How does a binder grip a helical surface where nonpolar side chains lie among charged and polar ones? It has to cover the greasy patches without leaving nearby charges stripped of water and short of partners. That is the problem posed by this site on a hemerythrin-like metal-binding protein from Thiocapsa, and our binder is a nanobody. Structures and binding outcomes alike are computed here, not measured.

The target: MTQFVEWSAALSVGIDEIDAQHQALIDLINEVQDAVVGGVARERQLDALGRLAEYTKIHFAVEESLMRIFGYPDYERHKMQHEGLVRNMLEVQRRLALEQEAPIDEGLMRHLKHWLLDHILQSDQDYSRFFLAAGALSRHQKPSWSTRMWDHLYFCGSKCWS

The starting nanobody: EVQLVESGGGVVQPGGSLRLSCAASGFSYPPSIEYWYRQAAGIERELIASIGFWDTTAYVDSVKGRFTISRDNSENTMYLQMNSLRAEDTGLYYCTAIEFDDDEDGGYTRTQYWGQGTLVTVSS

Predicted complex (target, then binder):
């Protein structure tokens, strides 16, 4: 079965830790799609969507922290795109929770897919080029900076967000 | 053939309002993501507002609370309501839309369409 979203070199931003997070997002949206097309119980479909939404918020928090730390000049635009995507995911969850007959249909899944891909293809390439050009990160960054950022987020992960 | 046509630009005094329209045609289905950009003379285009599926919106800080993006899918038209206009809002305003063309094999093509722009001048 063909994956709903396929990882490819075209999606790479050239920073291993960020690429890994983007791959995890892709895995999560594929999980939502698989639940929908597999006809699993609606509650399980909503759980998969909830996990996608939660990881997206964590990932965006990491990116925004890096942008502030390294002084990315287009931070406001990038944050705006993050806010738009998160608001859309939350609205999808809200409507599906309130309207039991509202399906997670092909059109909705295409919109979620395209919003994620537009973010990766457009905005994340821009900040990655800035970080690499400024010498703040290497193309294959060893994880020392990411270890400090992930250790902070890991200690505060999903348990801190409740 | 896909076309985006902006309208509603003009000259207005500081503190005034304008409503821009972006009429779309030629899409096989509604675009997944639509944006407004603006360009002042001598600088790069800047993204100012977005509208997505189910009309969820986002704005850059410089226009929050003053500008409102909206959409009427039955008329394939996006709007930008601009209130409390300032001299720094002067520029050429473009609408843009992103279309993805998914392949049967799981591949895809991203195409971004642009209008020709409508000029907004805020002067006393």
């Amino acid at each position: 079965m063909t994956q709903f979203v396929e990882w490819s070199a075209a999606l790479s931003v050239g920073i291993d830790e960020i690429d890994a997070q983007h791959q995890a997002l892709i895995d999560l949206i594929n999980e939502v799609q698989d639940a929908v097309v597999g006809g699993v119980a609606r509650e399980r479909q909503l759980d998969a969507l909830g996990r996608l939404a939660e990881y997206t918020k964590i990932h965006f928090a990491v990116e925004e922290s890096l942008m502030r730390i390294f002084g990315y000049p287009d931070y406001e635009r990038h944050k705006m795109q993050h806010e738009g995507l998160v608001r859309n995911m939350l609205e999808v969850q809200r409507r599906l929770a309130l309207e039991q007959e509202a399906p997670i249909d092909e059109g909705l899944m295409r919109h979620l897919k395209h919003w994620l891909l537009d973010h990766i293809l457009q905005s994340d390439q821009d900040y990655s080029r800035f970080f690499l050009a400024a010498g703040a990160l290497s193309r294959h960054q060893k994880p020392s900076w990411s270890t400090r950022m992930w250790d902070h987020l890991y200690f505060c992960g999903s348990k801190c967000w409740s | 053939e896909v076309q985006l046509v902006e309208s509603g630009g003009g000259v207005v005094q500081p503190g005034g309002s304008l409503r821009l329209s972006c009429a779309a045609s030629g899409f096989s289905y509604p675009p997944s993501i639509e944006y407004w950009y603006r360009q002042a003379a001598g600088i790069e285009r800047e993204l100012i507002a977005s509208i997505g599926f189910w009309d969820t919106t986002a704005y850059v800080d410089s226009v929050k609370g003053r500008f409102t993006i909206s959409r009427d899918n039955s008329e394939n038209t996006m709007y930008l309501q601009m209130n409390s206009l300032r001299a720094e809002d002067t520029g050429l305003y473009y609408c843009t839309a992103i279309e993805f063309d998914d392949d049967e094999d799981g591949g895809y093509t991203r195409t971004q369409y642009w209008g020709q722009g409508t000029l907004v001048t805020v002067s006393s």

Numbering is sequential along each chain, with no antibody scheme. Each step mutates the best design so far.

Step 1 is Ser32Val+Trp54Asp. In CDR1, Ser32 hydrogen-bonds to target His114 and, through the backbone, to Trp115; in CDR2, Trp54 lies against target Glu91, Val92 and Arg95. The computed verdict is detrimental. No reliable pose emerges, so we can only suspect the lost hydroxyl, or the exchange of a broad ring for an acid near Glu91.

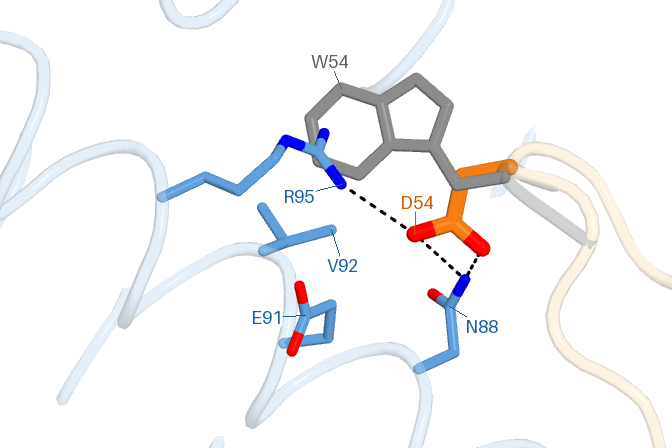
Trp54Asp beside target Glu91, Val92 and Arg95, with the old side chain gray, the new one orange and target residues blue. Only one of the repeated predictions is pictured each time, with dashes for its possible hydrogen bonds; the description keeps to bonds found in a majority of the models.

Step 2 is Tyr35His+Phe53Thr. Tyr35 in CDR1 hydrogen-bonds to target Asp118, while Phe53 in CDR2 rests on target Leu108 and His111 and makes a backbone hydrogen bond to Asn88. With both introduced, predicted affinity falls. The geometry is uncertain, but either smaller side chain could leave a gap.

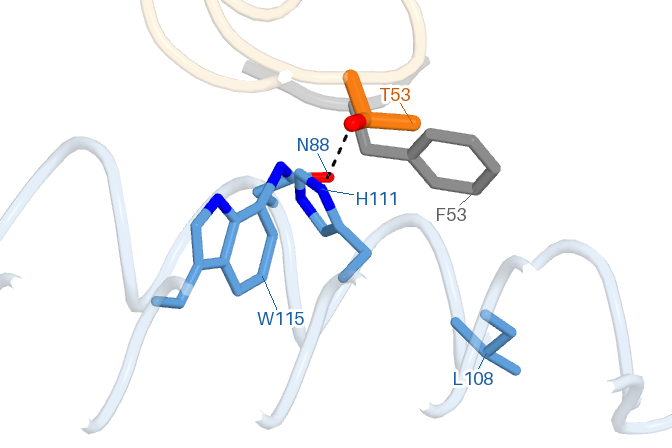
Phe53Thr with target Asn88, Leu108, His111 and Trp115.

Step 3, Tyr35Thr+Phe100Leu, changes that same tyrosine and a CDR3 ring covering target His114, Leu117 and Asp118. The modelled hold on the target loosens. The binder cannot be placed with confidence, and the loss of either aromatic ring may be responsible.

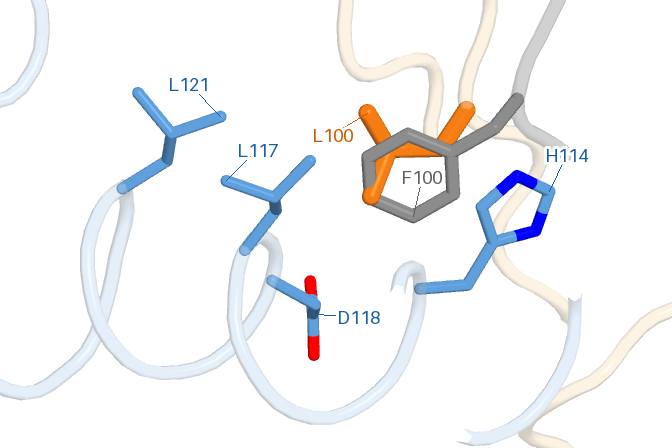
Phe100Leu with target His114, Leu117, Asp118 and Leu121.

Step 4 is Phe100Leu+Asp102Trp. Near that CDR3 ring, Asp102 forms salt bridges with target Arg110 and Lys113 and a hydrogen bond to His114. Predicted affinity decreases sharply. Again there is no trustworthy pose, though replacing a well-paired charge with bulk plausibly adds to any cost of losing the ring.

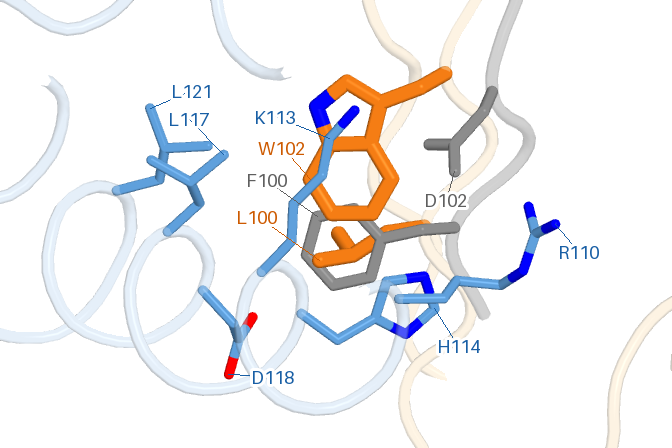
Phe100Leu+Asp102Trp with target Arg110, Lys113, His114 and Leu117.

Step 5 is Thr56Val, at a CDR2 residue touching target Arg87 and Asn88. If it were made, binding would be expected to stay about the same. Valine, similar in shape, keeps those contacts and adds target Glu91, suggesting that the hydroxyl is dispensable. The starting design remains the best so far.

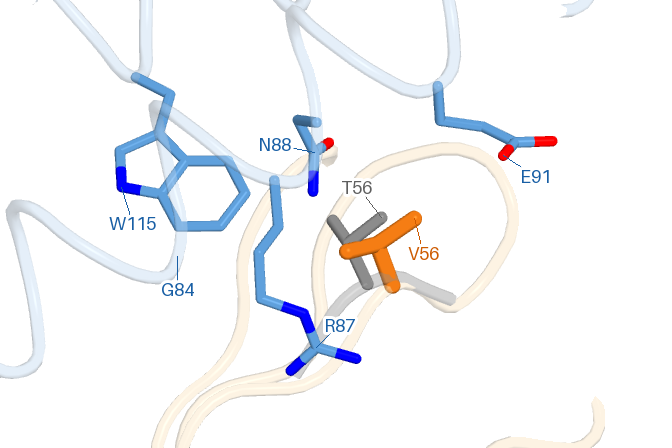
Thr56Val with target Arg87, Asn88 and Glu91.

Step 6 is Ala58Val, where the CDR2 alanine meets target Met80. This variant is predicted to bind better and is carried forward. Valine touches Glu83 as well as Met80, probably filling spare room along the target helix. Elsewhere, binder Phe53 reaches target Val92, and binder Tyr35 switches its hydrogen bond from target Asp118 to Gln81.

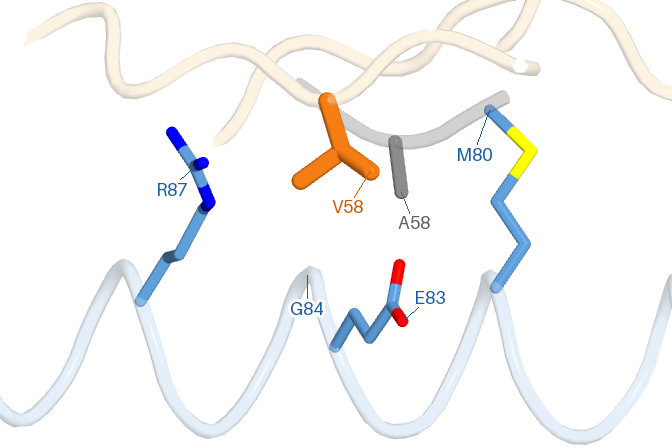
Ala58Val with target Met80, Glu83, Gly84 and Arg87.

Step 7 is Ser32Asp+Val58Leu. Ser32 now engages target His111, His114 and Trp115, and Val58 sits on target Met80 and Glu83. The computed verdict is strongly detrimental. Aspartate keeps the histidine hydrogen bonds but loses the Trp115 bond and the packing against His114; leucine touches only Met80. Either the new charge or the longer side chain may fit poorly.

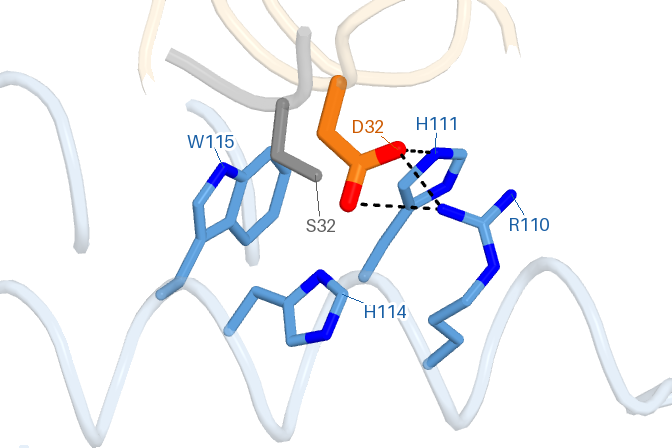
Ser32Asp with target Arg110, His111, His114 and Trp115.

Step 8 is Tyr35Ser, at a tyrosine that leans on target Gln81 and hydrogen-bonds to it. With serine introduced, predicted affinity falls steeply. Serine makes no lasting target contact, and binder Ser32 loses its grip on target His111. A hydroxyl alone seems insufficient without the ring that carries it to the target, which also fits the earlier histidine and threonine variants.

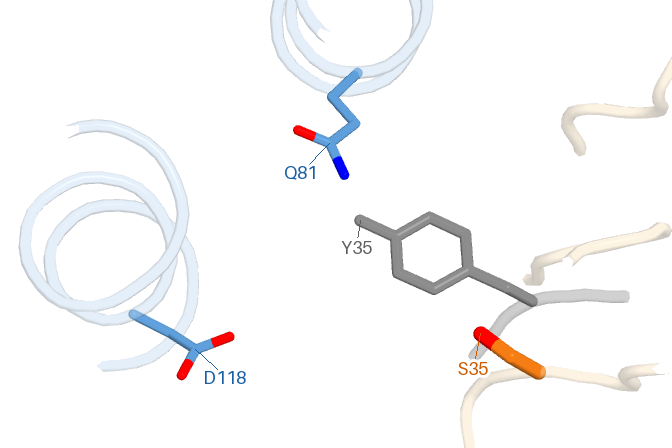
Tyr35Ser with target Gln81 and Asp118.

Step 9 is Arg110Met. The binder's own Arg110, in CDR3, forms a salt bridge with target Asp118 and touches Gln122. The modelled hold loosens. Methionine lies against target Leu121 and Gln122, but that packing apparently cannot replace the charge pairing.

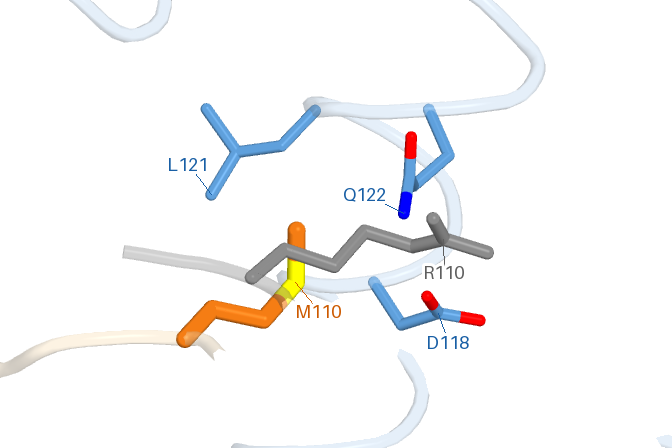
Binder Arg110Met with target Asp118, Leu121 and Gln122.

Step 10 is Thr56Gln. The threonine contacts target Arg87 and Asn88, and now hydrogen-bonds to the latter. Predicted affinity decreases greatly. Glutamine reaches target Glu91 but drops that bond, and binder Tyr35, Phe53 and Phe100 all lose contacts. A longer, flexible side chain may disturb the wider fit.

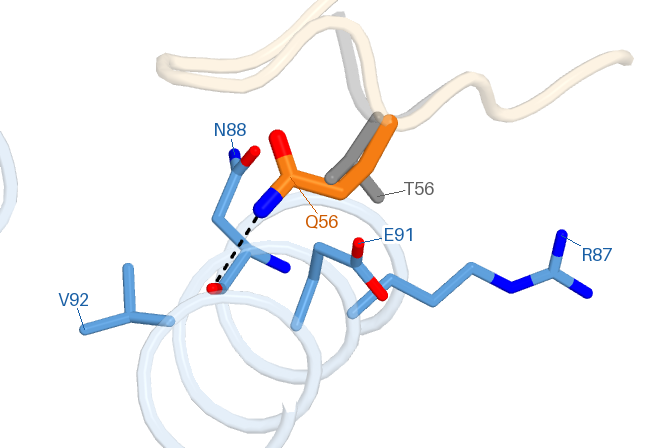
Thr56Gln with target Arg87, Asn88, Glu91 and Val92.

Step 11 is Tyr29Asp+Ser32Asp, both in CDR1. Tyr29 rests on target Arg110, and Ser32 engages target His111, His114 and Trp115. If these were made, binding would be expected to suffer. Asp32 gains a salt bridge with target Arg110, but Asp29 finds no stable partner and binder Ile33 leaves target Trp115. A new salt bridge, it seems, need not repay lost packing.

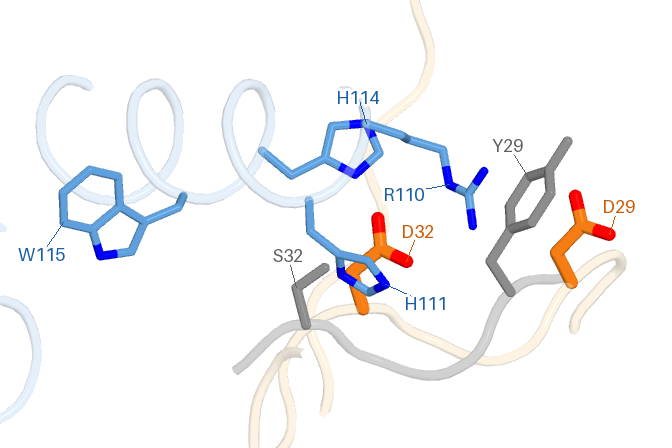
Tyr29Asp+Ser32Asp with target Arg110, His111, His114 and Trp115.

Step 12 repeats Thr56Val, now alongside Val58, replacing the threonine that touches target Arg87 and bonds to Asn88. The variant is predicted to bind better and becomes the best design so far. Valine contacts Arg87, Asn88 and Glu91, as glutamine did, so its compact, nonpolar shape may be what counts. Since it made little difference alongside Ala58, its value appears to depend on its neighbor.

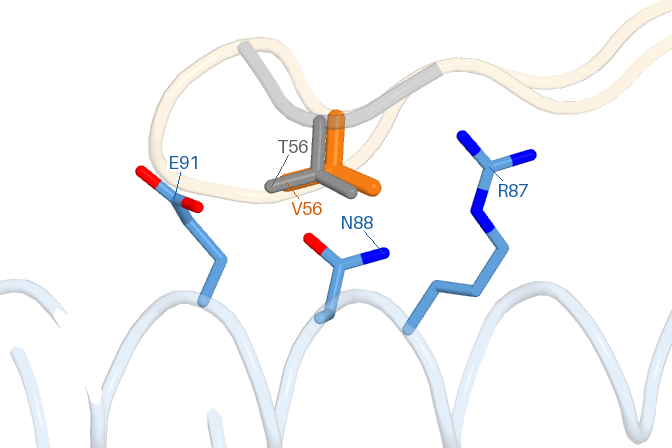
Thr56Val beside target Arg87, Asn88 and Glu91.

Step 13 is Trp54Tyr+Phe100Tyr. Trp54 covers target Glu91, Val92 and Arg95; Phe100 covers target His114, Leu117, Asp118 and Leu121. The computed verdict is detrimental. Tyr54 keeps the same partners, whereas Tyr100 hydrogen-bonds to Asp118 and leaves both leucines as the binder shifts. The added hydroxyl may draw that ring off its nonpolar seat, although the smaller ring at 54 could also contribute.

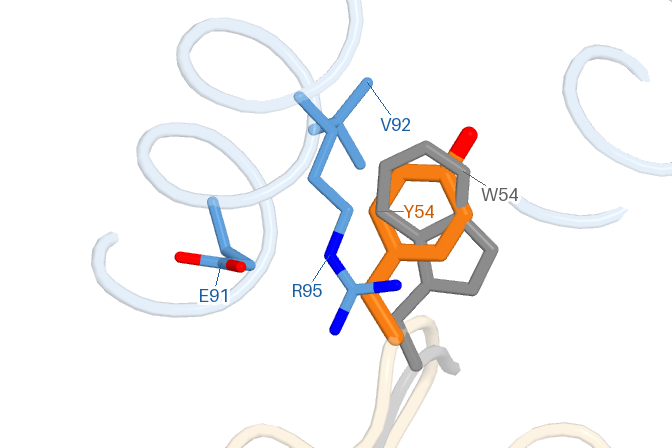
Trp54Tyr with target Glu91, Val92 and Arg95.

Step 14 is Tyr29Asp alone, at a residue now only grazing target Arg110. With aspartate introduced, predicted affinity falls. It too just brushes the arginine, so local contacts do not explain the result. Nearby, binder Ser32 loses its hydrogen bond to target His114, hinting at an indirect effect on CDR1.

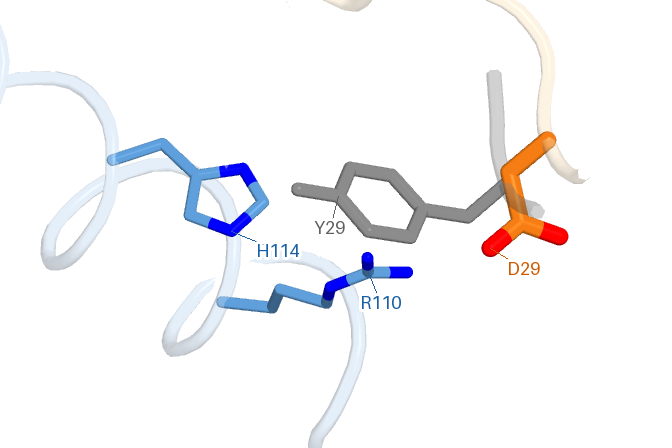
Tyr29Asp with target Arg110 and His114.

Step 15 is Gly107Asp, at a CDR3 glycine with no persistent target contact. The modelled hold is essentially unchanged, and the mutation is not kept. Aspartate also finds no regular partner, so its charge probably stays in water.

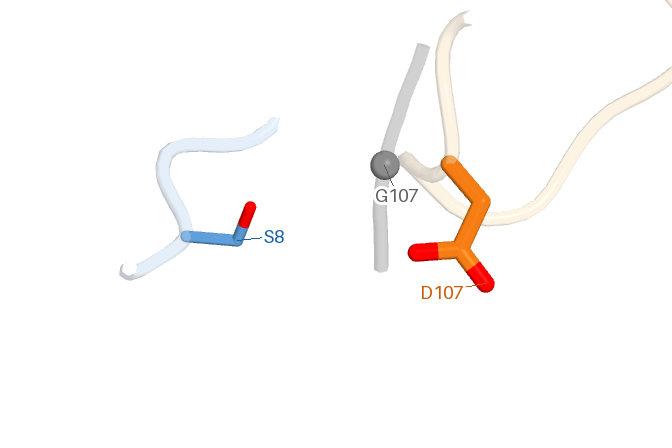
Gly107Asp with target Ser8.

Step 16 is Ile98Ser+Tyr108Pro, both in CDR3. Ile98 scarcely reaches target Asp118, while Tyr108 spreads over target Val5, Leu11, Lys113 and Leu117 and hydrogen-bonds to the Glu6 backbone. Predicted affinity increases, and both mutations are kept. Ser98 remains marginal and Pro108 retains only the two leucines, but binder Phe53 gains packing with target Asn88 and Val92, and binder Trp54 with target Leu108. Proline may stiffen CDR3 and help the binder settle, though neither mutation is tested alone.

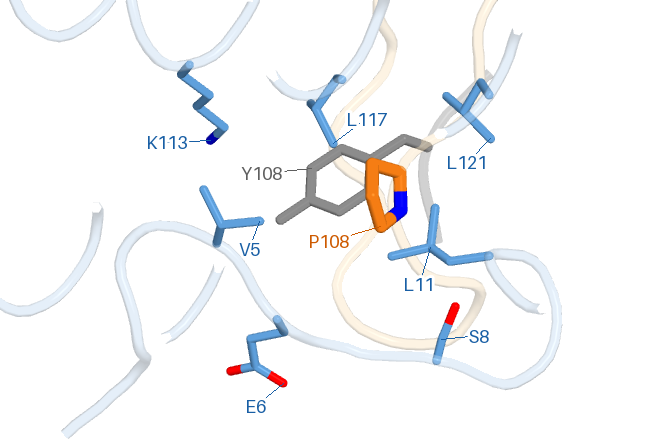
Tyr108Pro with target Val5, Glu6, Leu11, Lys113 and Leu117.

The overall best design carries Thr56Val+Ala58Val+Ile98Ser+Tyr108Pro. It is predicted to bind far better than the start, with a confidently modelled interface.

Its sequence: EVQLVESGGGVVQPGGSLRLSCAASGFSYPPSIEYWYRQAAGIERELIASIGFWDVTVYVDSVKGRFTISRDNSENTMYLQMNSLRAEDTGLYYCTASEFDDDEDGGPTRTQYWGQGTLVTVSS

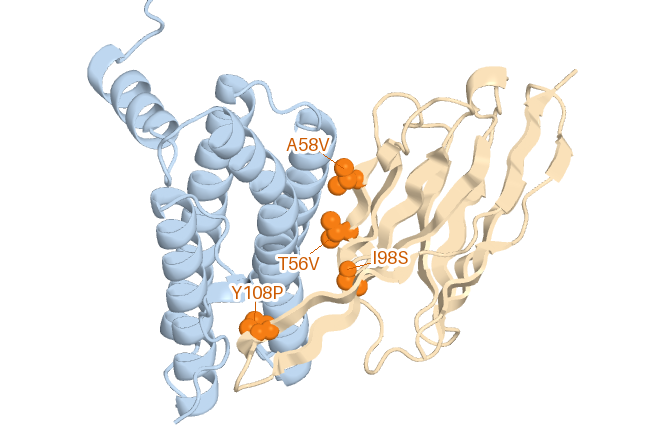
The final complex, with the target pale blue, the binder pale orange and side chains that differ from the start as orange spheres.

What does this target want? The predictions favor aromatic packing supported by paired charges. Binder Phe53 and Trp54 cover the patch around target Val92, Phe100 covers target Leu117 and Leu121, and Tyr35 reaches target Gln81 or Asp118. Binder Arg110 pairs with target Asp118, and binder Asp102 with target Lys113. Among these, the evidence is cleanest for Tyr35 and Arg110, each mutated alone.

Along the target helix from Met80 to Glu91, the predictions favor compact valines at binder positions 56 and 58, and in CDR3 they favor Ser98 together with Pro108. They disfavor glutamine at 56, aspartate at 29, serine at 35 and methionine at 110, as well as every tested combination that replaces binder Ser32, Phe53, Trp54 or Phe100.